The binder covers a patch of peptide methionine sulfoxide reductase MsrA where aromatic side chains, mostly from helices, lie beside loops offering polar groups and exposed backbone. It is a 76-residue minibinder that meets this surface with its first and third helices.

Target sequence: MEKIIVAGGCFWCIEAAFNRLKGVERAVSGYCGGSEDTANYQDVCSGLTEHAEAVEITYDPAQIDLVLLLEVFFTIHDPTQLNGQGNDIGPQYRSAIFCLTDKQLQVSHDFIQLIQRNYSSPIVTQVEYAKAFFAAEGYHQGYFDQNPQQGYCQFVVAPKMKKFTELFMDKLK

Starting binder: DRELELFRAMFRKALYFAGRYEEAMEAGDYRLAKEIAEDAIRILEEEFGEEIRSSPEYLRVFGSFRNKRRMVEKLL

Computed backbone of the complex, before any changes:
């Protein structure tokens, strides 16, 4: 099993997508990039911490490769928006890849160089070595699956999940 | 469910203000954009009770408008 941490806006959406992929054991919503002292939802929502809303992905490299994880990641969010994702504004919604290995760092950089041609604006995704990941509060885990009728989930998450499901149908659990 | 309807109403208000903010920003009217963000913050604080205001949905929306205000202030 290997782990990688990704951030690309609201972690409810990213968590839901990655938990549906074959070869992903689990995706956990949390905080990465800041201190343990501010690793809580209220502080992170202020936009005054160094945290991103992030998802820690545990995957089996024999079943799913890093390139597919990156394809999914870049499909489900806008990597060209600085310090935000859609209407969610703040550094906590930034695009980032927090790498746990040298291979992950190298492949992430190479992948971004390869896909930049598909975007009219520069990709601003931060690629860096991960420090600490702090799991979010229990009520955040599986939030979309438990709250599909909630307004944010209905209007923001569900359309992203529809696109994800259609594009990656053969890769789902 | 009455609680679910309250959350949907809160989010519809948030979408309204976010749209107006984006229009003002695209027009370069940063004073108006700031006023819209401030109005959103005030209404979100005044119109919803503690149950809604402590929710993760509210905290996300409220935090985003505070961040919008901070960002547009740097342009003025």
């Amino acid at each position: 099993m290997e782990k990688i941490i990704v951030a690309g806006g609201c972690f409810w959406c990213i968590e839901a997508a990655f938990n549906r992929l074959k070869g992903v054991e689990r995706a956990v919503s949390g905080y990465c990039g800041g201190s343990e002292d501010t690793a809580n939802y209220q502080d992170v929502c202020s936009g005054l911490t160094e945290h991103a809303e992030a998802v820690e992905i545990t995957y089996d490299p024999a079943q799913i490769d890093l390139v597919l994880l990156l394809e999914v990641f870049f499909t489900i969010h806008d990597p060209t928006q600085l310090n935000g994702q859609g209407n969610d504004i703040g550094p906590q919604y930034r695009s980032a890849i927090f790498c746990l290995t040298d291979k992950q760092l190298q492949v992430s950089h190479d992948f971004i160089q390869l896909i930049q041609r598909n975007y009219s604006s520069p990709i601003v995704t931060q690629v860096e070595y991960a420090k600490a990941f702090f799991a979010a509060e229990g009520y955040h885990q599986g939030y979309f699956d438990q709250n599909p009728q909630q307004g944010y989930c209905q209007f923001v998450v569900a359309p992203k999940m529809k696109k994800f499901t259609e594009l990656f149908m053969d890769k789902l659990k | 469910d009455r609680e679910l309807e309250l959350f949907r109403a809160m989010f519809r208000k948030a979408l309204y203000f976010a749209g107006r903010y984006e229009e003002a920003m695209e027009a370069g009217d940063y004073r108006l954009a700031k006023e819209i963000a401030e109005d959103a913050i005030r209404i979100l604080e005044e119109e919803f009770g503690e149950e809604i205001r402590s929710s993760p949905e509210y905290l996300r929306v409220f935090g985003s408008f505070r961040n919008k205000r901070r960002m547009v202030e740097k342009l003025l």

All structures and outcomes here are computed, with no binding measured. Each mutant is compared with the parent, the best design up to that point. Substitutions always belong to the binder, and the residues they contact belong to the target.

Problem: In helix 3, V61 has no steady contact, while S64 hydrogen-bonds to the backbone of target I89. What does V61I/S64N do?

Solution: Predicted affinity is much higher, and this mutant becomes the parent. N64 keeps the I89 bond and adds hydrogen bonds to D88 and the N87 backbone, while I61 still has no steady partner. The longer amide plausibly reaches more of this target loop, though neither substitution is tested alone.

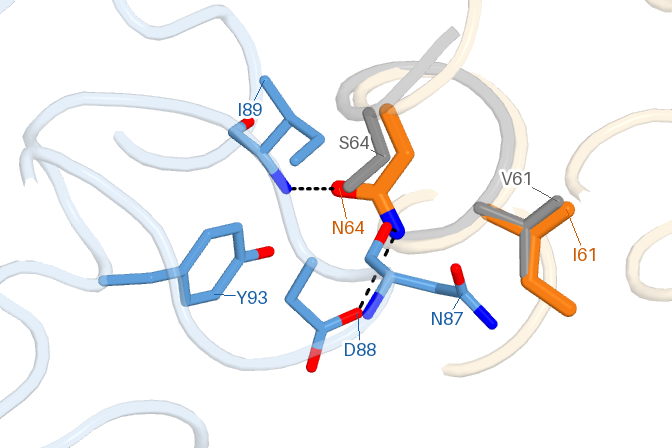
V61I/S64N near target N87, D88, I89 and Y93, with old side chains gray, new ones orange and target residues blue. Throughout, dashed lines are the polar contacts of just the one model drawn; the discussion ignores those that don't recur across predictions.

Problem: In helix 3, E57 hydrogen-bonds to target Y143 and Q150. R60 lies against C10, W12 and Y152, hydrogen-bonds to Y41 and Y93, and forms salt bridges with E53 and D88. How does E57V/R60P fare?

Solution: It falls far behind in the prediction, with no reliable placement on the target, and is dropped. Neither new side chain can make those polar bonds, and proline may also distort the helix. Either substitution could be responsible.

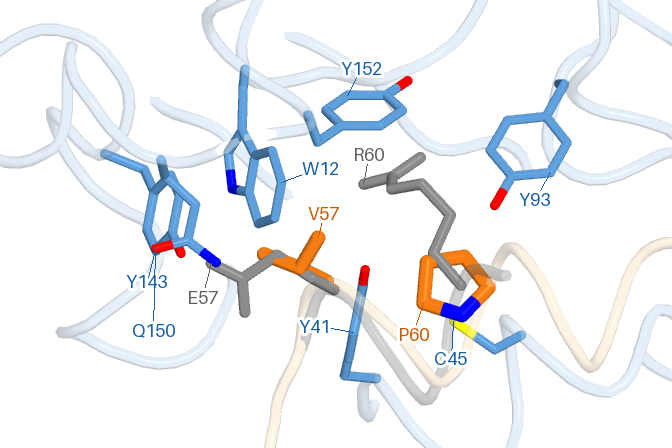
E57V/R60P with target W12, Y41, Y93, Y143, Q150 and Y152.

Problem: In helix 1, F11 rests against target G151, Y152, F155 and V156, and R12 just brushes F155. What follows from F11Y/R12Y?

Solution: The pair is predicted to be harmless but no help, so the parent stays. Y11 keeps its predecessor's contacts except G151, and Y12 meets F155, while binder R8 loses its bond to the Q149 backbone. Small gains and losses may cancel.

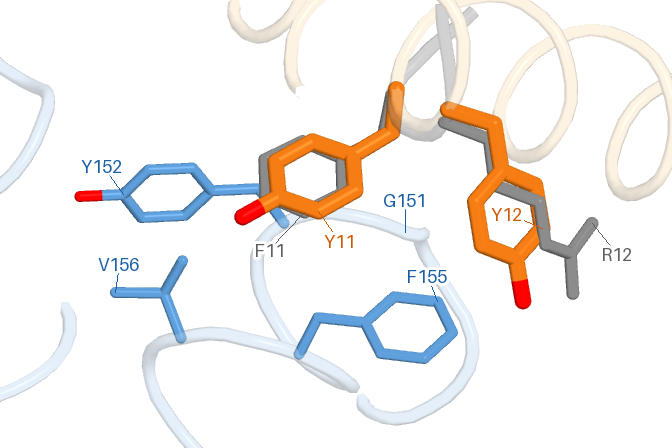
F11Y/R12Y beside target G151, Y152, F155 and V156.

Problem: Binder R60 sits among the target's aromatic rings and pairs with its acidic E53 and D88. What is the effect of R60M?

Solution: It is predicted to impair binding and is not kept. M60 still touches W12 and Y152 but makes no hydrogen bonds or salt bridges. Binder P56 also loses Y143, and N64 loses its N87 bond. Methionine seems to imitate arginine's greasy stem without replacing its charged tip.

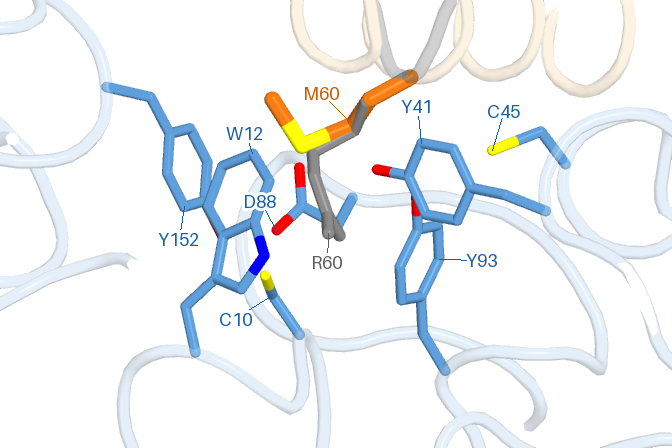
R60M amid target C10, W12, Y41, D88, Y93 and Y152.

Problem: R60E reverses the charge of that same binder residue, the partner of target E53 and D88. What happens?

Solution: Predicted affinity is much lower, no convincing complex emerges, and the parent is retained. A carboxylate here would face two acidic side chains, so repulsion probably compounds the loss of arginine's bonds.

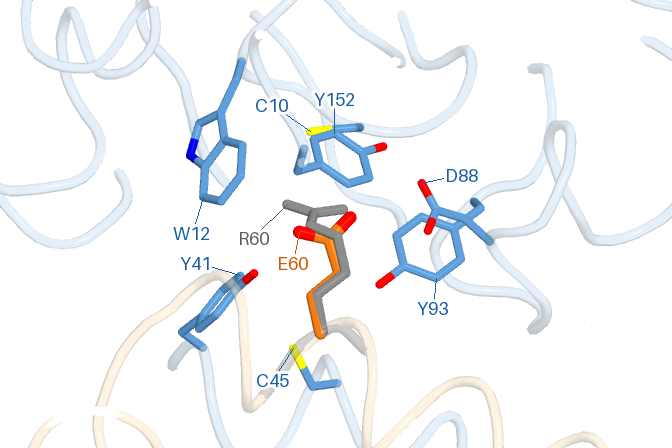
R60E laid onto the parent's pose, with target W12, Y41, D88, Y93 and Y152.

Problem: R12E reverses a charge in helix 1, where the arginine only grazes target F155. How does it compare?

Solution: It comes out about level in the prediction and is not adopted. E12 has no steady contact. Elsewhere, binder R8 loses its Q149 backbone bond, E57 its Q150 bond and R60 its W12 contact, at little apparent cost. Position 12 seems peripheral, since tyrosine is tolerated there too.

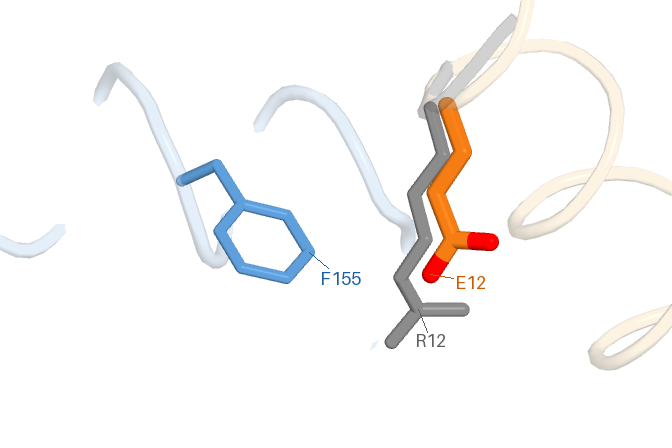
R12E next to target F155.

Problem: In helix 1, L4 touches target Q149, and F11 covers G151, Y152, F155 and V156. What comes of L4M/F11L?

Solution: The pair is predicted to be very harmful, yields no trustworthy binding arrangement, and is discarded. The earlier tolerance of tyrosine suggests that position 11 needs a broad ring against this aromatic surface, but L4M may share the blame.

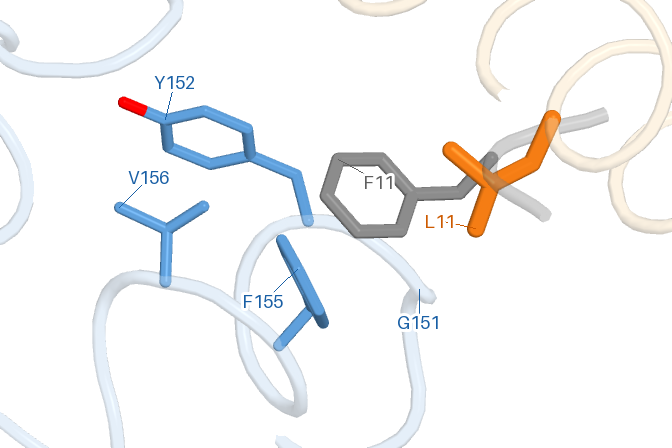
F11L with target G151, Y152, F155 and V156.

Problem: Also in helix 1, L4A/L15R replaces one leucine that contacts target Q149 and another that lightly touches N87. Which way does the prediction go?

Solution: The mutant comes out behind, leaving the parent in place. A4 has no steady contact, and R15 only skims F155. Binder R8 and E57 lose their bonds to Q149 and Q150, while P56 trades Y143 for H140 and N67 gains G90. The hold around the target's glutamines may loosen, though the substitutions cannot be separated.

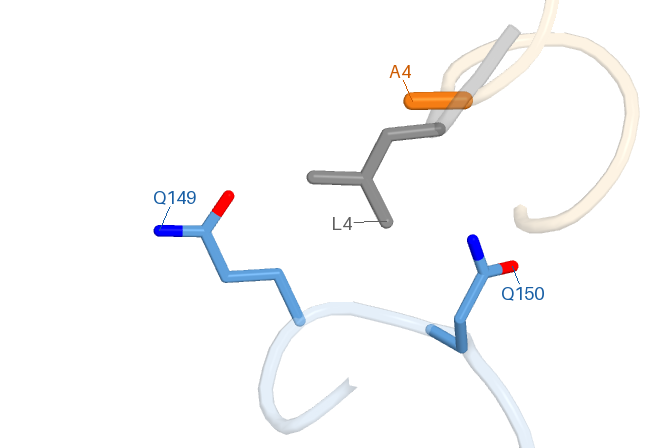
L4A near target Q149 and Q150.

Problem: Binder R60 reaches past target W12 and Y152 to E53 and D88. What does the small, hydrophobic substitution R60V do?

Solution: It is predicted to impair binding severely and is set aside, with no dependable pose to inspect. Valine lacks both arginine's charge and methionine's reach, which may explain why it fares worse than R60M.

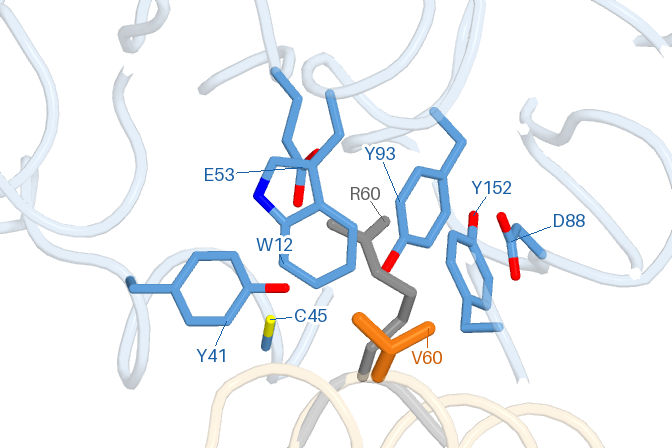
R60V among target W12, Y41, E53, D88, Y93 and Y152.

Problem: Binder N64 hydrogen-bonds to target D88 and the backbone of N87 and I89. How does the similarly shaped N64D perform?

Solution: Predicted affinity drops sharply, the binder's position becomes uncertain, and asparagine stays. Aspartate cannot donate side-chain hydrogen bonds as asparagine and serine can, and it would put a negative charge beside D88. Shape alone appears insufficient.

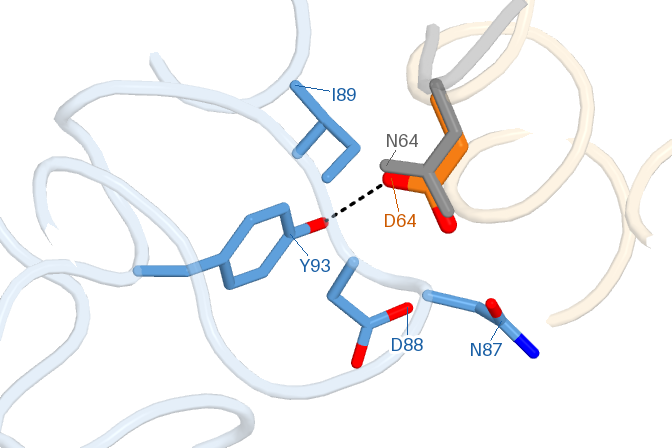
N64D beside target N87, D88, I89 and Y93.

Problem: In helix 3, K68 hydrogen-bonds to the backbone of target N87 and leans against I89. What does K68R bring?

Solution: It is predicted to improve binding and joins V61I/S64N in the new parent. R68 keeps both interactions and adds a hydrogen bond to the N87 side chain, although binder R60 loses its Y93 bond. Arginine's broader set of donors probably lets it engage backbone and side chain together.

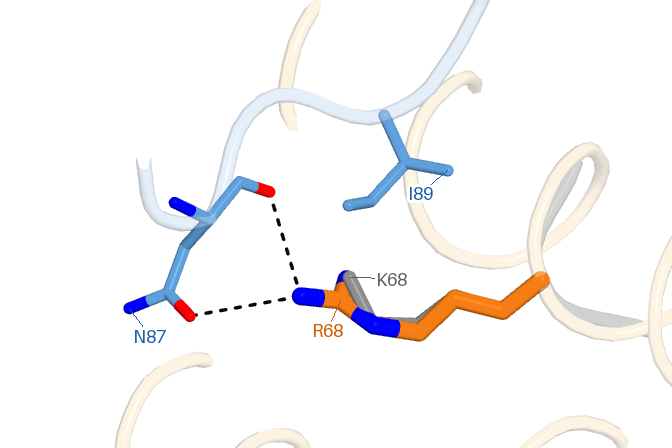
K68R with target N87 and I89.

Problem: Binder L59 lies against target Y41, and neighboring R60 contacts W12, Y41, E53, D88 and others. What is the result of L59G/R60G?

Solution: This mutant comes out far behind in the prediction, without a credible docked structure, and is rejected. Losing R60 could be enough, judging by the other substitutions there. Adjacent glycines also give up the leucine contact and may destabilize helix 3.

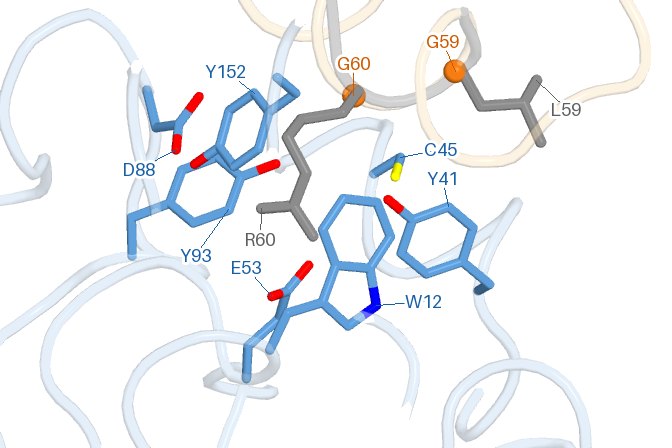
L59G/R60G laid onto the parent's pose, with target W12, Y41, E53, D88, Y93 and Y152.

Problem: In helix 3, G63 scarcely reaches target C45, and M71 rests against I89. How does G63S/M71I turn out?

Solution: The pair is predicted to be helpful, and both substitutions enter the parent. S63 now meets C45, while I71 only brushes I89. Helix 1 contacts shift too: binder L4 moves from Q149 and Q150 to Q154, and F7 from Q150 to G151 and Y152. Serine may fill a small gap and steady the helix, but the credit cannot be assigned to one substitution.

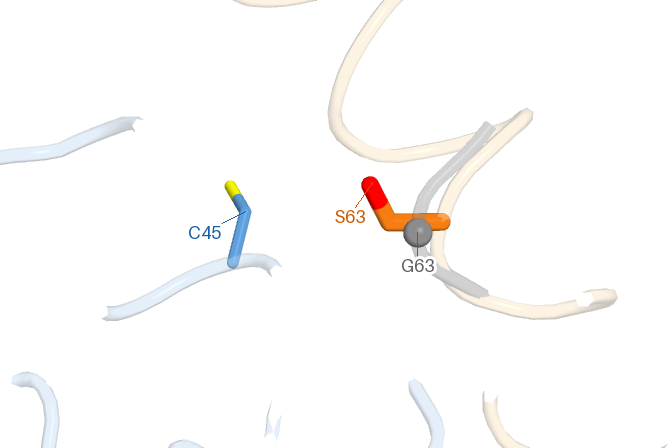
G63S next to target C45.

Problem: L15 in helix 1 grazes target N87. P56 in helix 3 nestles among W12, Y41, Y139 and Y143, with a backbone hydrogen bond to Y41. What does L15M/P56I do?

Solution: Predicted affinity is lower, so neither is carried forward. M15 makes fuller contact with N87 and I56 keeps all of proline's partners, while binder L59 loses Q42. These contacts do not readily explain the decline. Proline's compact, rigid ring may simply suit the site better.

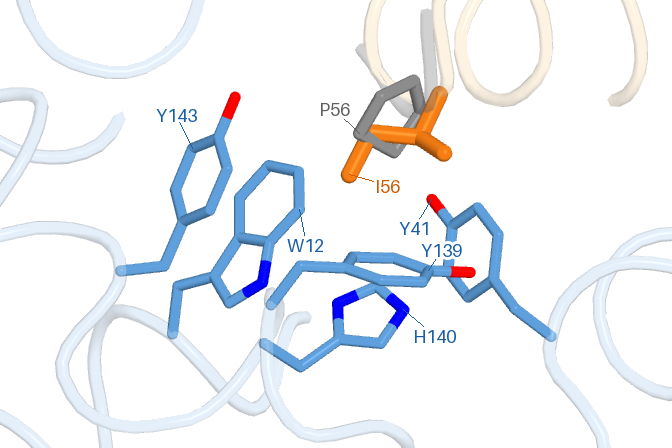
P56I among target W12, Y41, Y139, H140 and Y143.

Problem: Binder E57 now contacts target W12 and Q150 and hydrogen-bonds to Y143 and the backbone of G151 and Y152. What happens with E57M?

Solution: It is predicted to be harmful, and glutamate is retained. M57 still lies against W12, Q150 and Y152, but the hydrogen bonds vanish. The site probably favors a carboxylate that accepts bonds from the tyrosine hydroxyl and backbone NH groups.

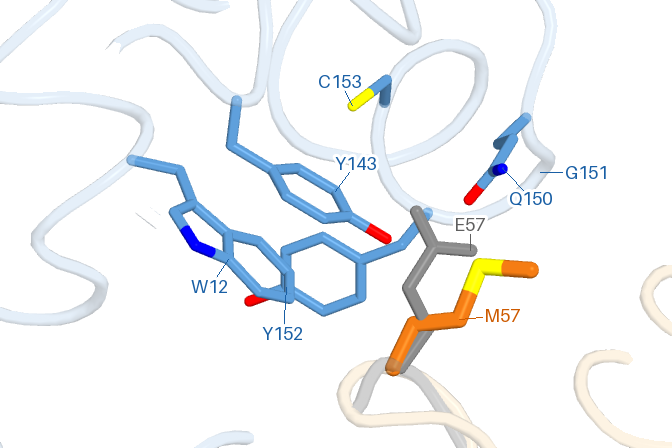
E57M with target W12, Y143, Q150, G151 and Y152.

Problem: In helix 3, N67 touches target I89 and hydrogen-bonds to its backbone. What difference does N67T make?

Solution: Predicted binding is essentially unchanged, and the parent stands. T67 keeps the I89 contact without the hydrogen bond, while binder R60 gains a salt bridge with D88 and loses a bond to Y152. The asparagine's bond may be dispensable, or the changes may offset each other.

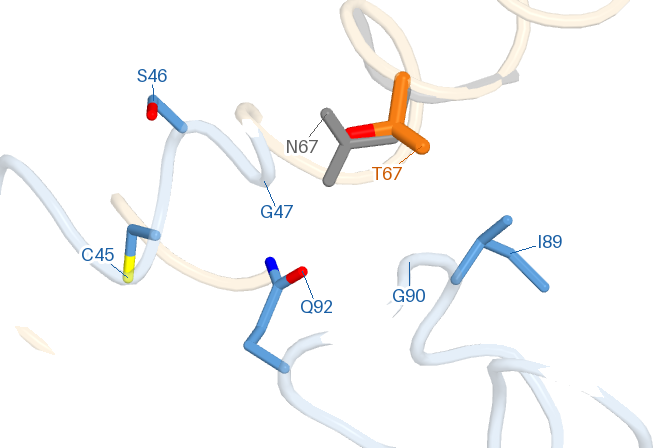
N67T near target C45, S46, I89, G90 and Q92.

The best design overall carries V61I/G63S/S64N/K68R/M71I and comes out far ahead of the start in the prediction, with a confidently modelled interface.

Final binder: DRELELFRAMFRKALYFAGRYEEAMEAGDYRLAKEIAEDAIRILEEEFGEEIRSSPEYLRIFSNFRNRRRIVEKLL

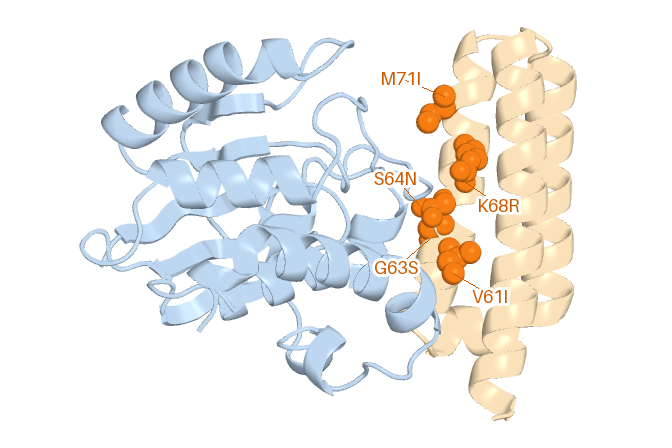
The whole final complex, with the target pale blue, the binder pale orange and side chains that differ from the start as orange spheres.

The predictions favor an interface centered on helix 3. Binder position 60 wants arginine, long enough to lie among target W12, Y93 and Y152 and charged to pair with E53. Position 57 prefers glutamate for Y143 and the G151 and Y152 backbone. The target loop from N87 to I89 favors hydrogen-bond donors, with asparagine at binder position 64 and arginine at 68.

Evidence from paired substitutions, which is less certain, supports proline at 56, serine at 63 against target C45, leucine at 4 and an aromatic ring at 11 against target F155 and V156. Positions 12 and 67 tolerate the replacements tried. The predictions argue against acidic residues at 60 or 64, short or uncharged ones at 60, and trading the polar bonds of 57 for hydrophobic contact alone.